The target was uridine kinase from Actinomycetes, or possibly one domain of it.

Target sequence: MRFRPVSPDVLADELTATVDARDRAGWTRVLLDGAPPSGVGALADAVGERLRVLGRPVVRVSAADYLRPASLRFERGRADPDARYELWLDEGALRREALDPLGPGGSGKVLTTYWDAAADRASRADYTAVGAGGVLLVDGELLLGRGLPHELSAHLWLSAPALARRLPVGEHWALPAFARYDAEVRPLHSADTGVRVDDPRHPAVLDDTPV

Starting minibinder sequence: MKSIDELFAELAEAIGETEDAGEKSMFQNFYNSLRRLEKKATDEWLRDALREYLEALLELVEEAARRERR

In silico complex, binder last:
């Protein structure tokens, strides 16, 4: 297994080029996946900005705005790693309100937010129309391996020591969820682009070319 | 380098010495989750990742012990 070091700007450039190479006749749905300290949101911002410069409409969705209500998320306690893995993301809502509308024959209209987890209530957002050839960037954690429809995926991977150092102490209870994800989904290898981000200033793209 | 079995044994001993009931419960849950992952660790990459998680958990348990001694 080999890693090719790049700068953060080169990473954003390369992901943008990969997304932009898609046929503009339809929409492109991109999953940008990573644990909270991986910087997946900042990468989504950087790629989105670049795509807009290239003339692609861009809609941003955070999976954090698609969590299930607290009564469901916390039924096993507030700090249960299996619940985080299995119960936090409202996969049905994300698929129905953001992903399927930009699939074959879709309406072209998405909800950019669905559930306000901090207030624990529906977001009451309006639908956003996504112009022809547009791109949906969904950022979040634990997104892969769920059958969510998408054309491209990237995973920002943190090794166990890096993840443990960068998670706040109050979130260390979640480490087993990310260990489980590495074992069951293998996101570093199963995403279209895998990136090691143990040092955020020095990302390294997984090169799966045989040696 | 410690084996995976040695790391689990060392963790069990260290968790047994954790005094705070809430922290002990969290460490036991993490330990048990990693035992389940061990059953799925069929290749070298995944076994190396498991070793890294075991070492990270051991450091968390040792940090908790240092706080208890203060």
């Amino acid at each position: 297994m080999r890693f090719r070091p790049v700068s953060p700007d080169v990473l954003a450039d390369e992901l943008t080029a990969t997304v932009d190479a898609r046929d503009r006749a339809g929409w492109t749905r991109v999953l940008l996946d990573g644990a909270p300290p991986s910087g997946v949101g900042a990468l989504a911002d950087a790629v989105g900005e670049r795509l807009r410069v290239l003339g692609r409409p861009v809609v941003r969705v955070s999976a954090a705005d698609y969590l299930r209500p607290a009564s469901l998320r916390f039924e096993r306690g507030r700090a249960d790693p299996d619940a985080r893995y299995e119960l936090w993301l409202d996969e049905g809502a994300l698929r129905r309100e953001a992903l399927d509308p930009l699939g074959p024959g879709g309406s072209g209209k998405v909800l950019t937010t669905y559930w306000d987890a901090a207030a624990d209530r529906a977001s009451r957002a309006d639908y956003t129309a996504v112009g022809a050839g547009g791109v949906l960037l969904v950022d979040g954690e634990l997104l892969l391996g769920r059958g969510l429809p998408h054309e491209l995926s990237a995973h920002l991977w943190l090794s166990a020591p890096a993840l443990a150092r960068r998670l706040p102490v109050g979130e260390h209870w979640a480490l087993p969820a990310f260990a489980r994800y590495d074992a069951e989904v293998r996101p570093l290898h199963s995403a279209d682009t895998g990136v090691r981000v143990d040092d955020p200033r020095h990302p390294a793209v997984l090169d799966d070319t045989p040696v | 380098m410690k084996s995976i079995d040695e790391l689990f044994a060392e963790l069990a001993e260290a968790i047994g010495e954790t005094e705070d009931a809430g922290e002990k419960s969290m460490f036991q849950n993490f330990y048990n989750s990693l035992r389940r992952l061990e059953k799925k660790a069929t290749d070298e990459w995944l076994r190396d990742a498991l070793r890294e998680y075991l070492e990270a958990l051991l450091e968390l348990v040792e940090e908790a012990a240092r706080r208890e001694r203060r």

Every structure and every effect on binding described here was computed rather than measured in an experiment.

The first step made the edit L60P in the binder's third helix, where the leucine lay against target H172. Introduced into the binder, L60P gave a predicted affinity that was severely compromised. The variant could not be placed on the target with confidence. Proline lacks the backbone hydrogen that a helix uses for hydrogen bonding, so it probably distorted the helix. The starting design remained the template, the best design so far and the basis for the next edit.

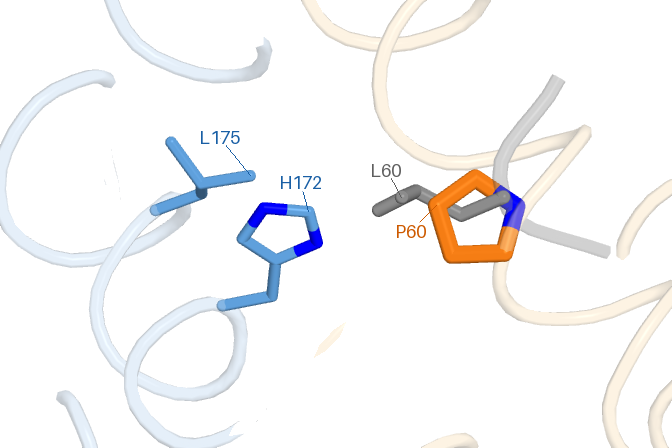
Binder edit L60P beside target H172 and L175, with the old side chain in gray, the new one in orange and the target's residues in blue. Each close-up shows one of several predicted models, with close polar atoms joined by dashes; only those that persist from model to model count as bonds in the text.

The second step was A56V, one turn earlier in that helix, where the alanine only grazed target A160 and A164. With this variant, binding was expected to increase greatly relative to the template. The valine packed against target A160, P161 and A164, and binder Y53 gained a contact with target L175. The two extra methyl groups likely filled a gap over this patch of small nonpolar residues. A56V was carried forward.

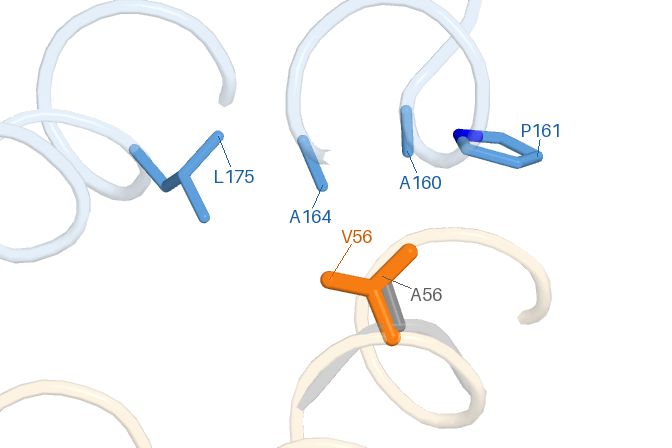
Binder edit A56V with target A160, P161, A164 and L175.

The third step combined D43N, L46F and L60Q. The binder's loop residue D43 had formed a salt bridge with target R186, while in the third helix L46 had touched target A183 and R186, and L60 target H172. These edits rendered the binder less potent in the prediction. N43 hardly reached target R186, F46 rested on target D182 and A183, and Q60 hydrogen-bonded to target H172. Binder W45 also lost its contact with target R186. A looser hold on that arginine was a plausible cause, although no single edit could be blamed. The template was unchanged.

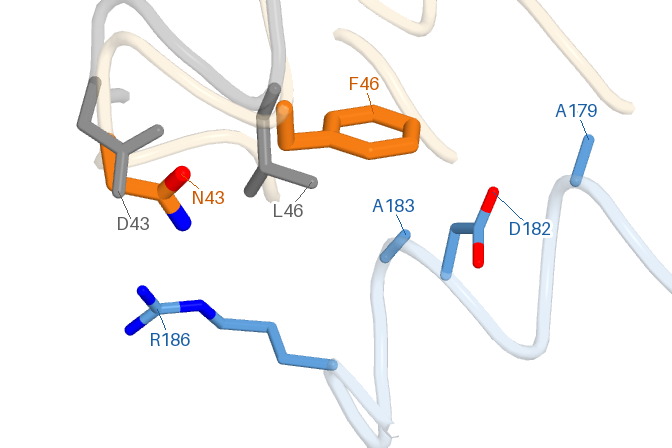
Binder edits L46F and D43N with target A179, D182, A183 and R186.

The fourth step made N29Q in the binder's second helix, where the asparagine had no lasting contact with the target. In the binder, this edit gave an improved computed affinity. The glutamine lay against target P81, while binder S33 slipped from packing against target P176. One more methylene apparently let the side chain reach the proline ring while keeping a polar tip. N29Q joined the template.

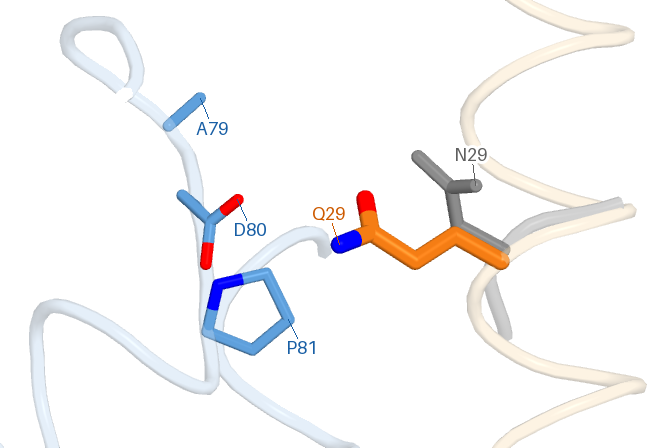
Binder edit N29Q with target A79, D80 and P81.

The fifth step brought together M26F, S33V and L46M. Binder M26 had rested on target W173, S33 had brushed target P176, and L46 had touched target A183 and R186. Once these edits were made, binding was expected to fall far below that of the template. No reliable bound arrangement emerged, so there were no new contacts to explain the loss or to divide it among the edits. None was kept.

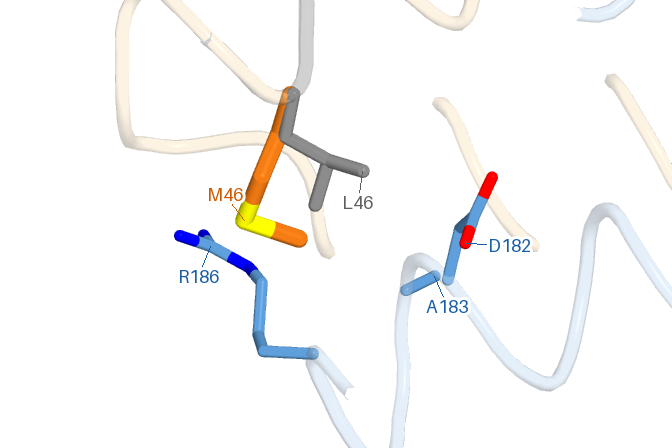
Binder edit L46M, overlaid on the template's pose, with target D182, A183 and R186.

The sixth step was Y53I, in the binder's third helix, where the tyrosine spanned target A160, L175 and A179. The edit rendered the modelled binder far less potent. The variant had no convincing position on the target. Isoleucine is hydrophobic but shorter and branched near the backbone, and it probably could not bridge those residues as the long, flat ring had. The template kept Y53.

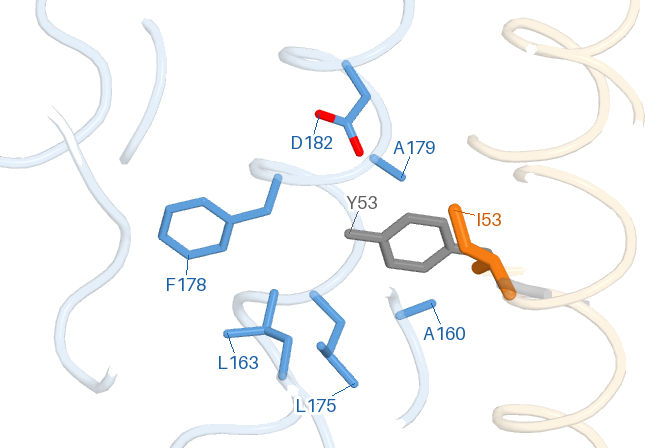
Binder edit Y53I, overlaid on the template's pose, with target A160, L163, L175, F178, A179 and D182.

The seventh step tried M26F alone, replacing the second-helix methionine that touched target W173. Introduced by itself, it left the predicted affinity roughly conserved. The phenylalanine contacted target H172, W173 and P176, but binder Y53 lost target L175 and binder L60 lost target H172, so gains and losses may have cancelled. The result also suggested that the fifth step's loss had required S33V, L46M or some combination of its edits. M26F was not adopted.

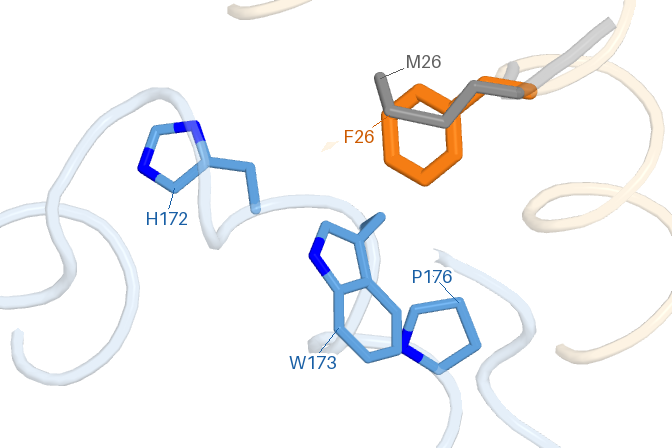
Binder edit M26F with target H172, W173 and P176.

The eighth step combined L37W, Y53M and V56Y. Binder L37, in the second helix, had lain against target A179 and A183. Y53 had covered target A160, L175 and A179, and V56 target A160, P161 and A164. For this variant, binding was expected to decrease sharply. No trustworthy complex was obtained. Two bulky rings may have crowded closely fitting sites just as the ring at position 53 was removed, but these effects could not be separated. The template stood.

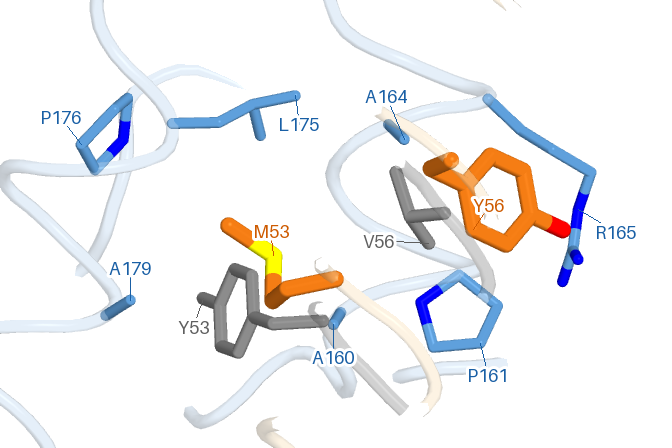
Binder edits Y53M and V56Y with target residues including A160, P161, A164, L175 and A179.

The ninth step made L46Q, E52R and Y53H, all in the binder's third helix. L46 had touched target A183 and R186, E52 target P161, and Y53 target A160, L175 and A179. Together the edits were predicted to render the binder less potent. R52 formed a salt bridge with target D182, and H53 hydrogen-bonded to the same aspartate, keeping target A160 and A179 but not L175. Q46 only skimmed the surface. Binder W45 gained a hydrogen bond to the backbone of target D182 but stopped packing on that residue and on target W157, and binder V56 lost target A164. The polar bonds, even with added contacts from binder M26 and S33, seemingly did not repay the lost packing. The edits were dropped.

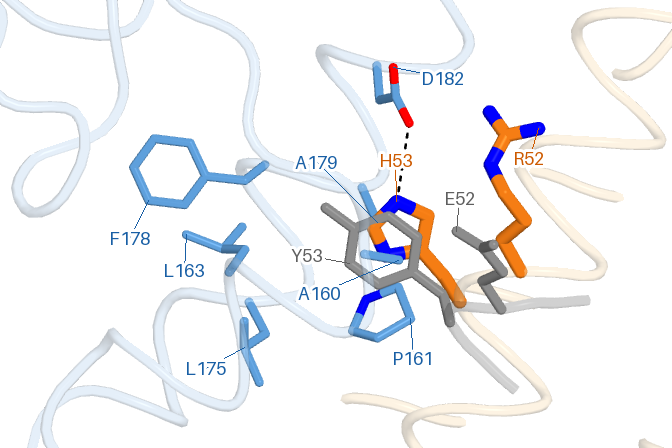
Binder edits Y53H and E52R with target residues including A160, P161, L175, A179 and D182.

The tenth step joined Q29A, F30V and L46I. Binder Q29 had leaned on target P81, its neighbour F30 on target L175 and P176, and L46 on target A183 and R186. Placed in the binder, these edits gave a much poorer computed affinity. A29 scarcely met the target, V30 touched target W173 and P176 but not L175, and I46 kept the leucine's partners. Binder S33 and L34 gained contacts, while W45 lost target W157. Shortening two adjacent interface side chains was a likely cause, though neither edit was tested alone. The template stayed as it was.

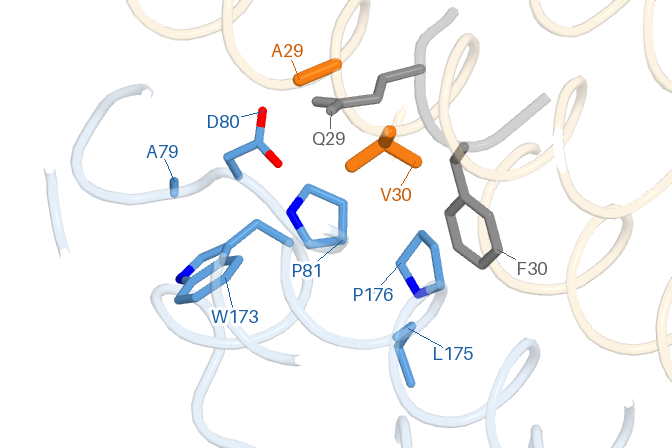
Binder edits F30V and Q29A with target A79, D80, P81, W173, L175 and P176.

The eleventh step was L34N, at a second-helix position where the leucine made only glancing contact with target A179. With this edit, binding was expected to stay about level with the template. The asparagine touched the same alanine just as lightly, suggesting that there had been little interaction to lose. The edit was not retained.

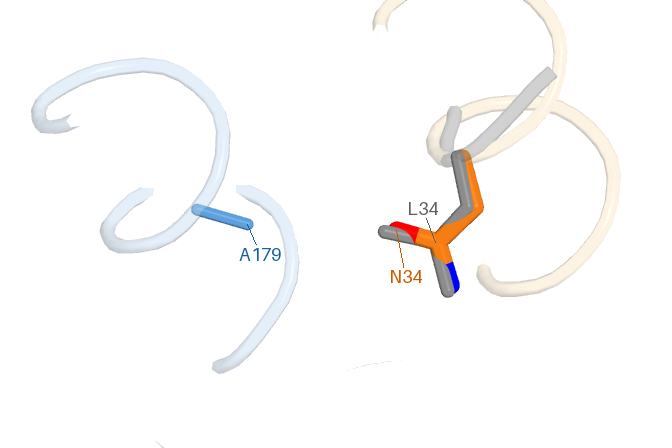
Binder edit L34N with target A179.

The twelfth step combined L34Y, L37M and R51H. Binder L34 had grazed target A179, L37 had packed against target A179 and A183, and R51, in the third helix, had no stable target partner. These edits rendered the modelled binder more potent. Y34 settled onto target P176 and A179, M37 kept both alanine contacts, and H51 still had no regular partner. Binder F30 also reached target W173. The tyrosine's broader coverage offered the most visible explanation, but no variant isolated it. All three edits entered the template.

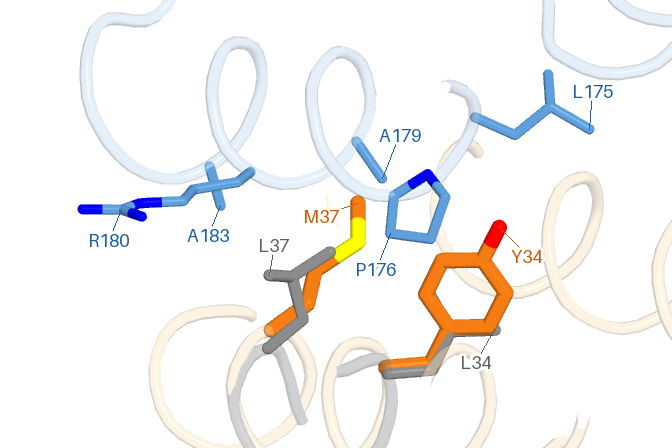
Binder edits L37M and L34Y with target L175, P176, A179, R180 and A183.

The thirteenth step made R36D, D43S and Y53S. Binder R36, in the second helix, had formed a salt bridge with target D82, and D43 another with target R186, while Y53 had lain across target A160, L175 and A179. Introduced together, the edits greatly compromised the predicted affinity. The binder's placement became uncertain. Reversing one bridging charge, removing another and cutting away the aromatic ring could each have contributed. None was carried forward.

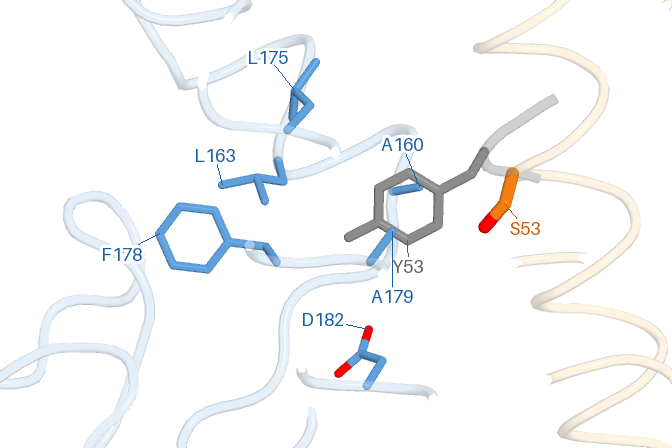
Binder edit Y53S with target A160, L163, L175, F178, A179 and D182.

The fourteenth step tried Y53T alone, again replacing the ring that touched target A160, L175 and A179. For this variant, binding was expected to drop steeply relative to the template. No dependable binding position was found. Threonine has a hydroxyl, as tyrosine does, but like isoleucine it presumably lacked the reach and flat surface that this site called for. Y53 stayed.

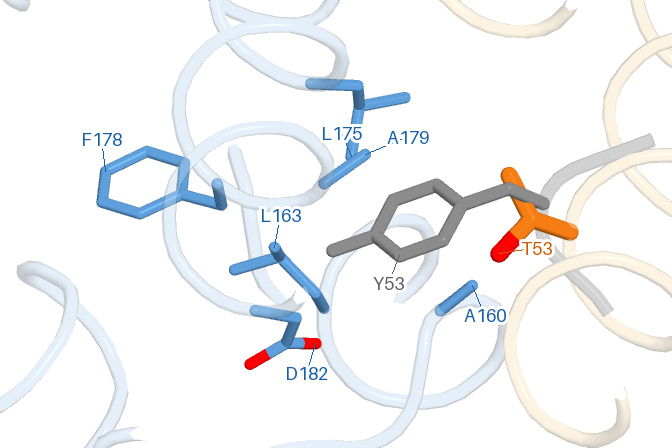
Binder edit Y53T, overlaid on the template's pose, with target A160, L163, L175, F178, A179 and D182.

The fifteenth step was M26K, at the binder methionine that rested on target W173. The edit rendered the binder neither clearly more nor clearly less potent in the prediction. The lysine made no persistent contact with the target. Since neither extra contacts from phenylalanine nor their absence with lysine mattered much, this position probably contributed little overall. The template kept M26.

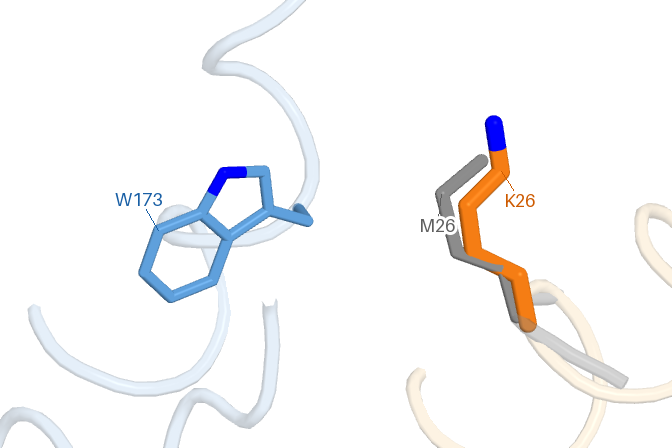
Binder edit M26K with target W173.

The best design overall came from the twelfth step and carried N29Q, L34Y, L37M, R51H and A56V. It was predicted to bind far better than the starting design, and its interface was modelled with confidence.

Final sequence: MKSIDELFAELAEAIGETEDAGEKSMFQQFYNSYRRMEKKATDEWLRDALHEYLEVLLELVEEAARRERR

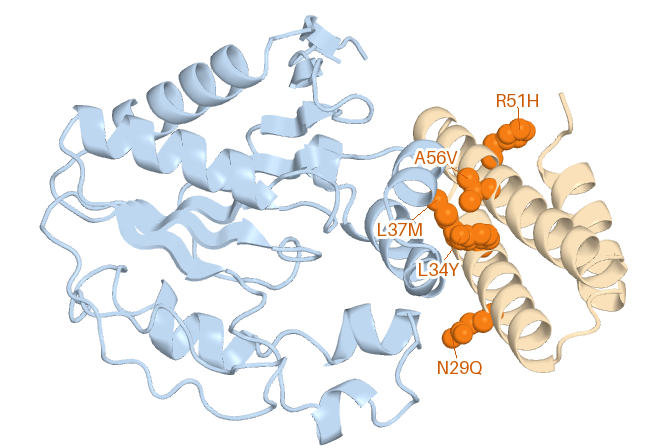
The whole final complex, with the target in pale blue, the binder in pale orange and the side chains that differ from the start as orange spheres.

Against this target, the predictions favored close nonpolar packing on the helical surfaces around target A160 to A164 and L175 to A183. Binder position 53 called for tyrosine, since every variant that replaced it fared worse. Valine suited position 56 far better than alanine, and glutamine at position 29 supplied the length to reach target P81. With less certainty, because the edits came in groups, the predictions favored aromatic rings at binder positions 30 and 34 over target P176, methionine or leucine at 37, and leucine at 46. The best design also kept the salt bridges from binder R36 to target D82 and from binder D43 to target R186. Binder W45 was never edited, but packed broadly against target M1, W157, D182, R186, L188 and H189. Binder position 26 tolerated both an aromatic and a charged side chain. The predictions argued against proline at position 60 in the third helix and smaller side chains at 53, and more tentatively against bulky rings at 37 and 56, broken salt bridges, and polar bonds gained at the cost of packing.